Engineer: The surface this nanobody covers is a patch of helices and loops on a YqcC family protein from Paraglaciecola.

The target is: MPRSYSEVEIQLEKLTENLQNTGLWSDKQPSQEAMASVVPFAVDTMPLENWLQFIFIPNMRELIKNKLPLPSKLKILPIAELSFVHVANKQFLLTNIRNIDELFDGELDE

The starting binder, our first template, is: QVQLQESGGGLVQPGGSLRLSCAASGTLVEFSNMGWYRQAPGKERELVASINGDGGTAYAESVEGRFTISRDNVKNTLYLQMNSLKPEDTAMYYCRDFFINSWGQGTQVTVSS

Predicted starting complex, target first:
Amino acid sequence: MPRSYSEVEIQLEKLTENLQNTGLWSDKQPSQEAMASVVPFAVDTMPLENWLQFIFIPNMRELIKNKLPLPSKLKILPIAELSFVHVANKQFLLTNIRNIDELFDGELDE
Amino acid sequence: QVQLQESGGGLVQPGGSLRLSCAASGTLVEFSNMGWYRQAPGKERELVASINGDGGTAYAESVEGRFTISRDNVKNTLYLQMNSLKPEDTAMYYCRDFFINSWGQGTQVTVSS
Repeated sequence: MPRSYSEVEIQLEKLTENLQNTGLWSDKQPSQEAMASVVPFAVDTMPLENWLQFIFIPNMRELIKNKLPLPSKLKILPIAELSFVHVANKQFLLTNIRNIDELFDGELDE
Repeated sequence: QVQLQESGGGLVQPGGSLRLSCAASGTLVEFSNMGWYRQAPGKERELVASINGDGGTAYAESVEGRFTISRDNVKNTLYLQMNSLKPEDTAMYYCRDFFINSWGQGTQVTVSS
């Protein structure tokens, strides 16, 4: 599936809105130590919504702004389904994350 | 833990070549986007080159045609081949993984006659 910078930007804006609408958008950045996590999705130092807000979205926007290569694949939905199991009104957020993963679906079949 | 360690810098004459390496230890996600940045004294850190998991690349205009970014997924290593070096390439060079918010300590490149 082809992906464009504009398609990705649209989904990032929706992700921001969905995080806000579910009450997961934070006013406070994680500590400098938490932000320095080297573990995928920073699962050792922060909840997934913080990784999305403070690491994923800004860095994706940097790639777009500078016309840099986009990721070859993403797989956020599985951890999002686990992390957001108790989130009310999560269906738009999870659909959005699925759509994001599908924009970068480079390898599905093993 | 994944840690990024740059090496390969040094003192070189104008027109010379250097090859920088960035070794990743620990878990490195195969679909990660990586890049080289540089920072000259008194200047902001600037992007030099980037590469995605499929080998797609982009370069700063000032280095295009002279620098080549590459990666070796078997060795978990990112490279920057720098040819036709100029004094304005003098800087501390850093590698970065765009989805892990950390930087290495850098490797100094000095181009001087």

Analyst: Every structure and binding effect here is inferred by computation rather than measured. Numbering runs sequentially along each chain, with no antibody scheme.

Engineer: Binder S50 and G56, in CDR2, only graze the target loop around P69. Is S50I+G56N harmful or helpful?

Analyst: Neither, by prediction, so the template stays. I50 settles against target L68 and P69, but binder F98 loses L68 and binder F99 loses L63, which may cancel the gain.

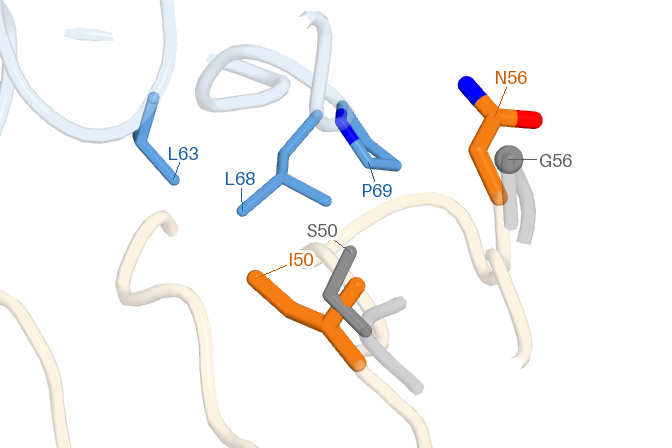
S50I+G56N near target L63, L68 and P69, with old side chains gray, new ones orange and target residues blue. Each close-up shows one of several predicted models, with close polar atoms joined by dashes; the discussion ignores those that don't recur across predictions.

Engineer: In CDR1, T27 has no steady partner, while N33 touches target P71 and hydrogen-bonds to the P69 backbone. Would T27S+N33V hurt the binder's grip?

Analyst: No, predicted binding improves greatly, and this becomes the template. V33 nestles among target L63, L70 and P71, S27 skims P40, and binder F99 gains a backbone hydrogen bond to target W51. Valine probably suits that greasy patch better than a polar amide, though neither edit appears alone.

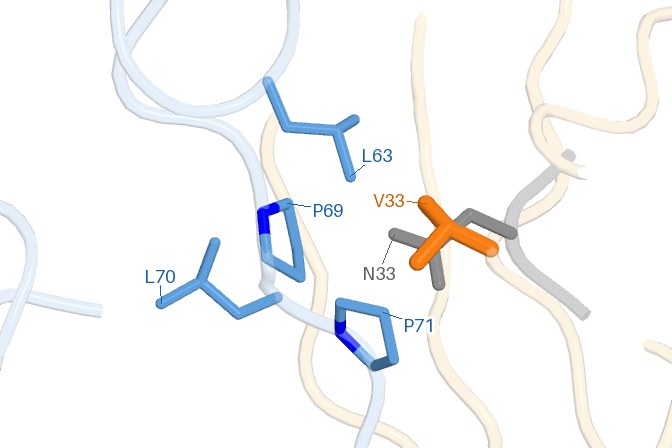
N33V beside target L63, P69, L70 and P71.

Engineer: Binder S50 brushes target L68 and P69; I100, in CDR3, touches V38 and makes a backbone hydrogen bond to N59. Claim: S50F+I100R beats the template. Agree or disagree?

Analyst: Disagree; it is predicted to bind worse. F50 lies against target L68 and P69, and R100 keeps V38 but loses the N59 bond. That loss may contribute, as may the bulk of either replacement.

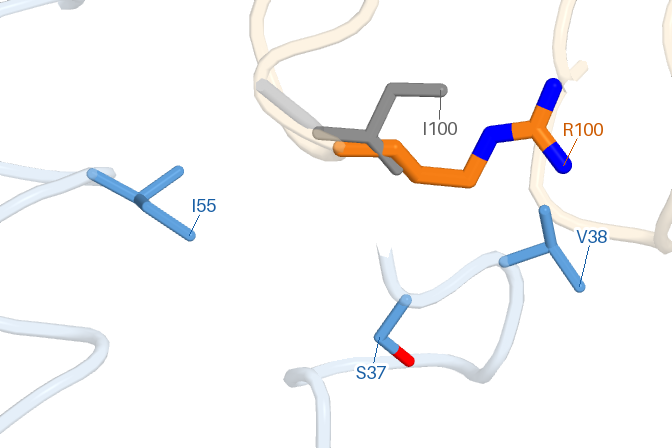
I100R near target S37, V38 and I55.

Engineer: E30, in CDR1, forms a salt bridge with target K73. F99, in CDR3, contacts target W51, F56, M60, P71 and L74. Is E30L+F99L harmful or helpful?

Analyst: Apparently neither, as modelled, and the template stands. The salt bridge goes, and L99 keeps only target L74 and the backbone bond to W51. The contacts don't explain why so much loss costs so little.

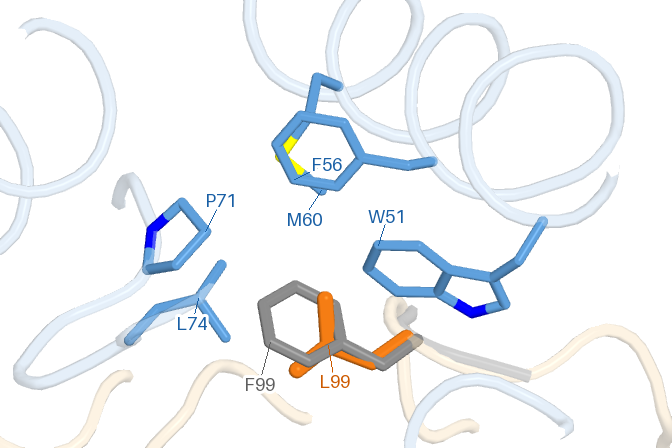
F99L among target W51, F56, M60, P71 and L74.

Engineer: N52, in CDR2, rests on target P69 and hydrogen-bonds to the L70 backbone. N101, in CDR3, touches target M35 and I55. Would N52S+N101T loosen the grip?

Analyst: Yes, predicted binding weakens sharply, and no reliable complex emerges. Serine may be too short to reach that backbone, though N101T could share the blame.

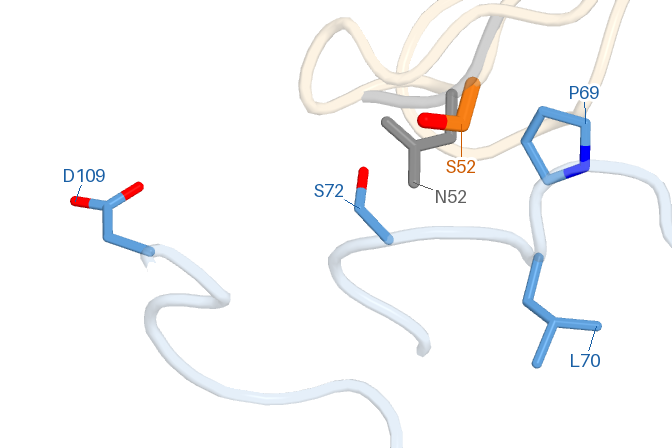
N52S near target P69, L70 and S72.

Engineer: Binder G56 skims target P69, and N101 meets M35 and I55. Claim: G56N+N101Y is the better binder. Agreed?

Analyst: Agreed, it is predicted to bind better and becomes the template. N56 leans on target P69, Y101 keeps M35 and I55, and binder L28 gains target P40 and F41, although hydrogen bonds to S72 disappear. Tyrosine plausibly covers its nonpolar partners more fully, but the edits' shares are unknown.

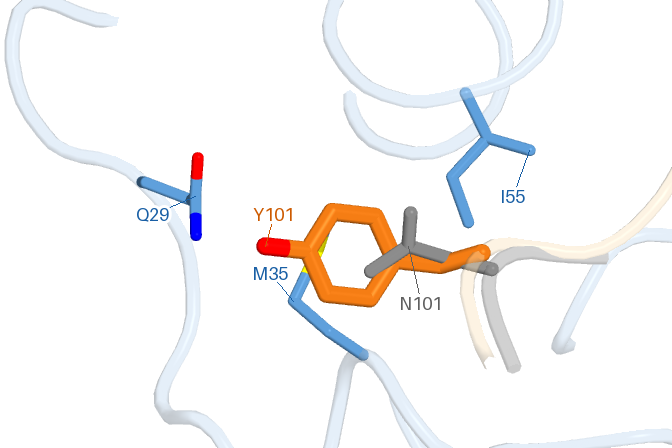
N101Y beside target Q29, M35 and I55.

Engineer: F98, in CDR3, touches target N59, E62 and L63, with a backbone hydrogen bond to N59. Binder Y101 covers M35 and I55. Does F98I+Y101I harm or help?

Analyst: It harms predicted binding. I98 loses target E62 and the N59 bond, and I101 loses I55. Branched isoleucines may not span the surfaces that the rings cover.

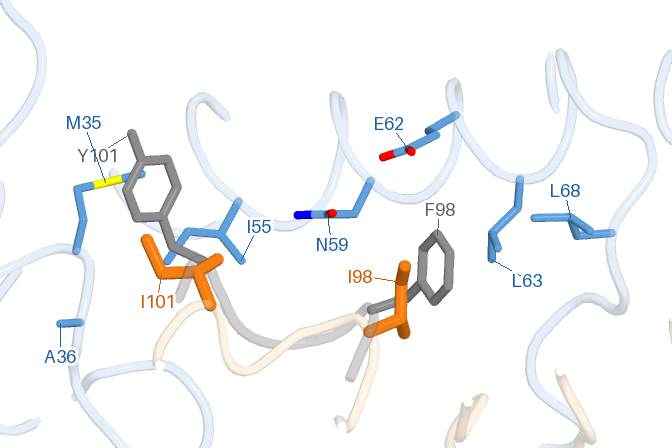
F98I+Y101I with target M35, I55, N59, E62 and L63.

Engineer: F31, in CDR1, touches target K73, binder N52 holds P69 and L70, and binder F98 sits on the helix around N59. Would F31L+N52W+F98Y hurt?

Analyst: Yes, predicted binding is far weaker, with no dependable placement. Tryptophan is unlikely to reproduce the small amide's bond to target L70, but the other edits could also matter.

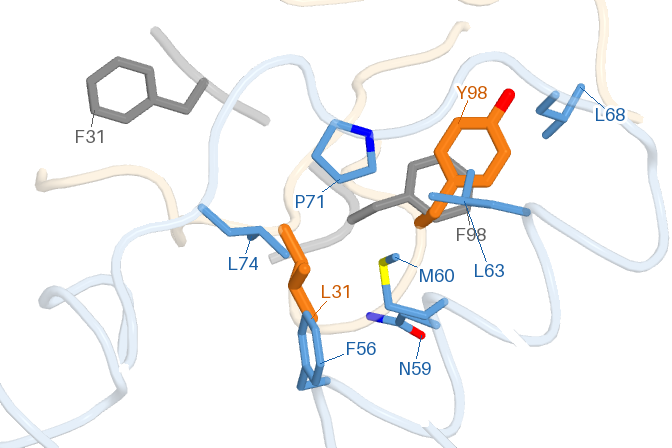
F98Y and F31L laid onto the template's pose, near target F56, N59, L63, P71 and L74.

Engineer: D54, in CDR2, touches target S72. R96, in CDR3, hydrogen-bonds to target N59 and forms a salt bridge with E62, both also partners of binder F98. Claim: D54E+R96W+F98Y improves on the template.

Analyst: Disagree; it is predicted to bind far worse, and its position is uncertain. Tryptophan cannot supply the positive charge facing target E62, one likely cause.

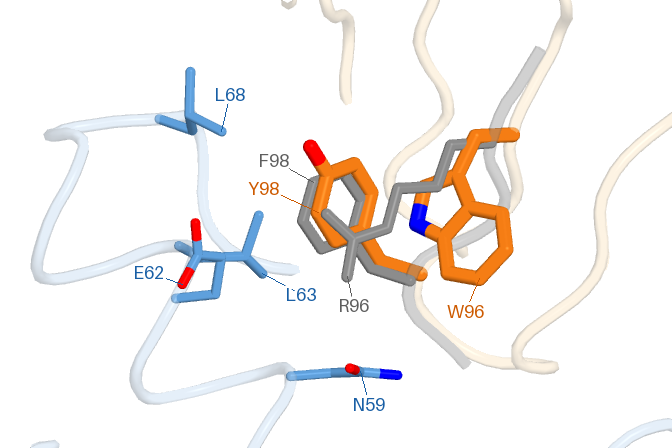
F98Y and R96W near target N59, E62, L63 and L68.

Engineer: T57, in CDR2, just reaches target P69, while binder R96 holds N59 and E62. Is T57Y+R96T harmful or helpful?

Analyst: Very harmful, according to the prediction, which offers no trustworthy complex. Binder F98 is intact this time, strengthening the suspicion that the arginine matters, although T57Y isn't cleared.

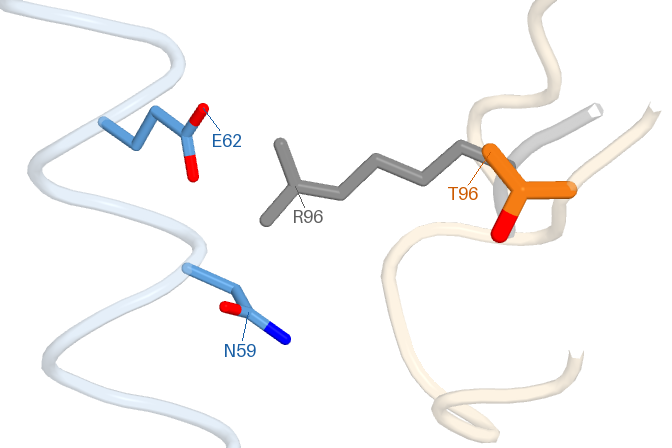
R96T beside target N59 and E62.

Engineer: L28, in CDR1, contacts target P40 and F41. In CDR3, Y101 covers target M35 and I55, and S102 grazes M35 and A36. Would L28G+Y101F+S102T weaken the hold?

Analyst: Yes, the expected loss is large. T102 meets target A36, but G28 hardly reaches P40, F101 loses I55, and binder F99 loses its bond to target W51. Removing leucine may both cost packing and loosen CDR1.

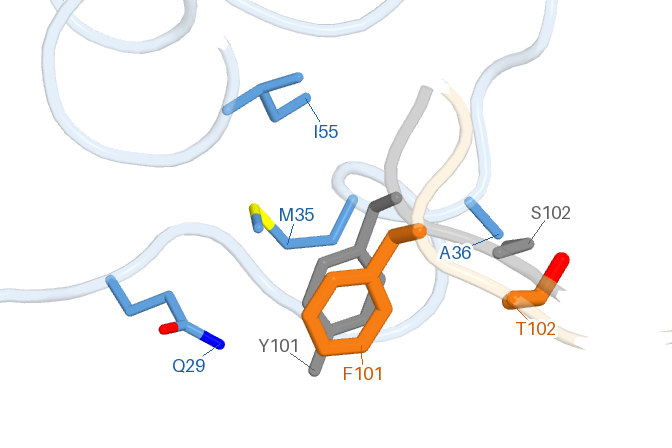
Y101F and S102T near target Q29, M35, A36 and I55.

Engineer: Binder S27 lightly contacts target V38 and P40, and A58, in CDR2, rests on P69. Claim: S27F+A58M binds better. Agree or disagree?

Analyst: Disagree; modelled binding is far worse. F27 engages target V38, and M58 covers L68 and P69, yet binder L28 loses F41 and binder F99 loses its W51 bond. The added bulk may shift the binder off its existing contacts.

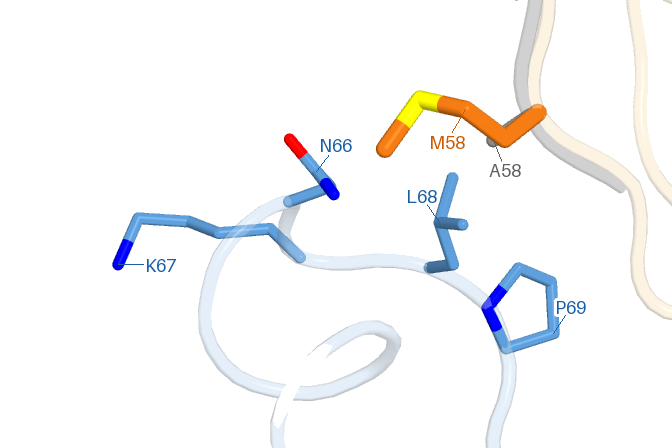
A58M beside target N66, K67, L68 and P69.

Engineer: Again, binder S27 skims target V38 and P40, S50 brushes L68 and P69, and A58 touches P69. Is S27T+S50I+A58L harmful or helpful?

Analyst: Helpful, by prediction, making this mutant the template. T27 only grazes target P40, while I50 and L58 both press against L68 and P69. Since S50I brings no gain in its earlier pairing, the aliphatic side chains may work together on this nonpolar loop, though no edit is isolated.

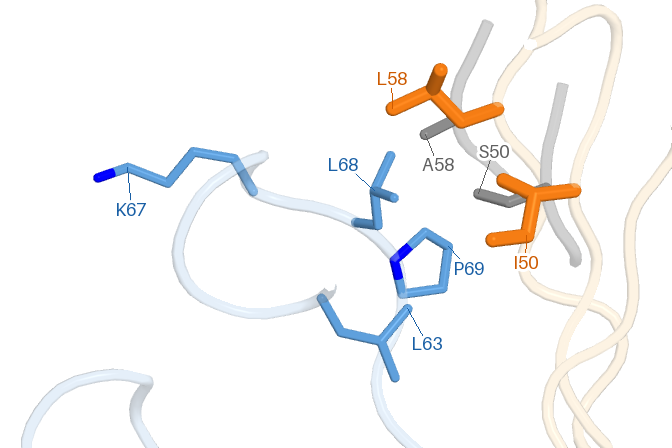
A58L and S50I with target L63, K67, L68 and P69.

Engineer: Binder F98 contacts target N59, E62 and L63; binder F99 meets W51, P71 and L74; binder Y101 covers M35 and I55. Would F98Y+F99D+Y101N hurt the grip?

Analyst: Yes, predicted binding drops steeply, leaving no credible arrangement. All the replacements are more polar, and burying aspartate's charge among hydrophobic residues is probably especially costly.

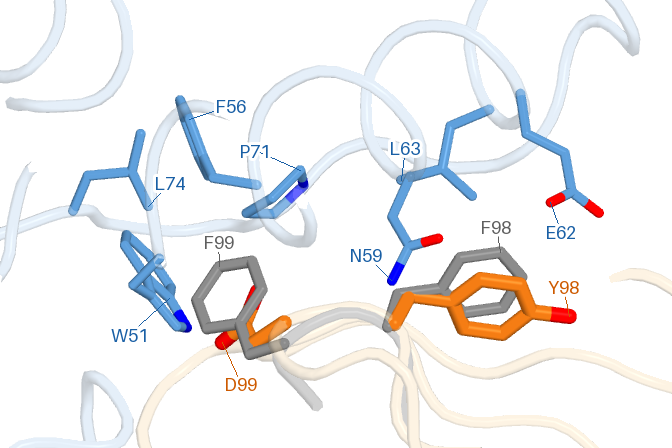
F99D and F98Y laid onto the template's pose, near target W51, N59, L63, P71 and L74.

Engineer: V29, in CDR1, has no steady partner, binder N52 bonds to the target's L70 backbone, and binder T57 grazes P69. Claim: V29T+N52L+T57I beats the template.

Analyst: Disagree; computed binding is far worse, and the binder cannot be placed reliably. Leucine is close to asparagine in size, but its side chain cannot hydrogen-bond. Every mutant replacing N52 fares badly, suggesting that bond matters, though other edits always come along.

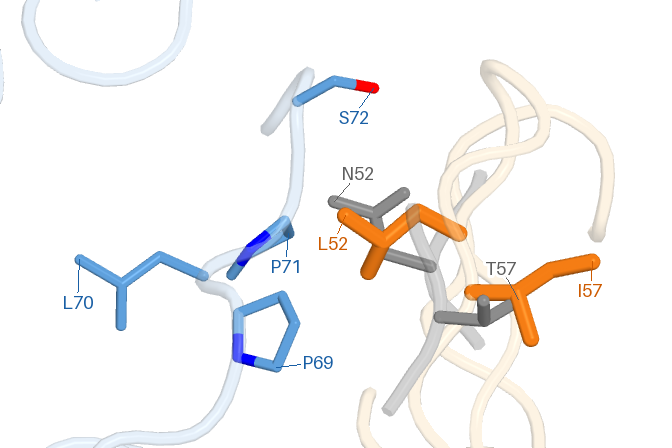
N52L and T57I near target P69, L70, P71 and S72.

Engineer: Binder R96 pairs with target N59 and E62, binder F99 touches W51, P71 and L74, and binder Y101 meets M35 and I55. Does R96H+F99M+Y101H harm or help?

Analyst: It greatly harms predicted binding, and the complex is too uncertain to read. Histidine is shorter than arginine and mostly neutral, so losing the salt bridge to target E62 is again a plausible contributor.

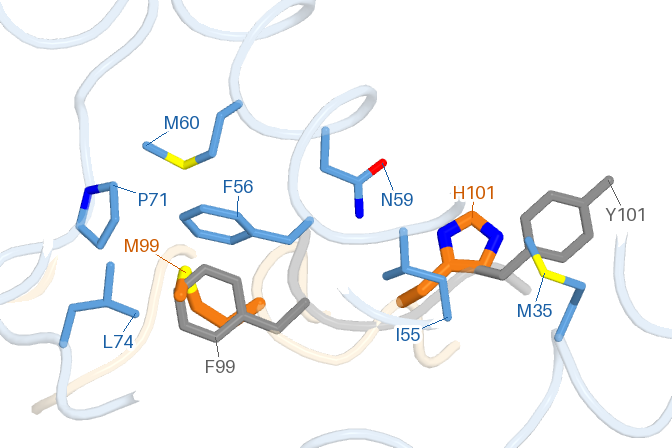
F99M and Y101H among target M35, I55, F56, M60, P71 and L74.

Engineer: Which design is best overall?

Analyst: The template carrying N33V+S50I+G56N+A58L+N101Y, with position 27 back to threonine. It is predicted to bind far better than the start, with a confidently modelled interface.

Its sequence is: QVQLQESGGGLVQPGGSLRLSCAASGTLVEFSVMGWYRQAPGKERELVAIINGDGNTLYAESVEGRFTISRDNVKNTLYLQMNSLKPEDTAMYYCRDFFIYSWGQGTQVTVSS

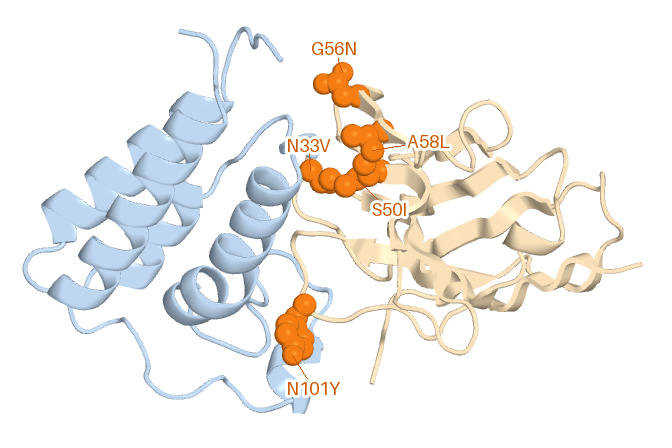
The whole final complex, target pale blue and binder pale orange, with side chains that differ from the start as orange spheres.

Engineer: What does this target want from a binder?

Analyst: The predictions favor hydrophobic coverage around polar anchors. On the binder, that means a small nonpolar residue at 33 for target L63, L70 and P71, and medium aliphatic ones at 50 and 58 for target L68 and P69. In CDR3, they favor phenylalanine at 98, a hydrophobe such as phenylalanine or leucine at 99, and tyrosine at 101 over target M35 and I55. The likely anchors are binder N52, bonded to the target's L70 backbone, binder R96, paired with target N59 and E62, and the CDR3 backbone bonds to target W51 and N59.

They disfavor mutants that replace binder N52 or R96, put charge at 99 or 100, strip the side chain from 28, or add bulk at the expense of those backbone bonds. Because the edits come in groups, each preference for a single position remains an inference.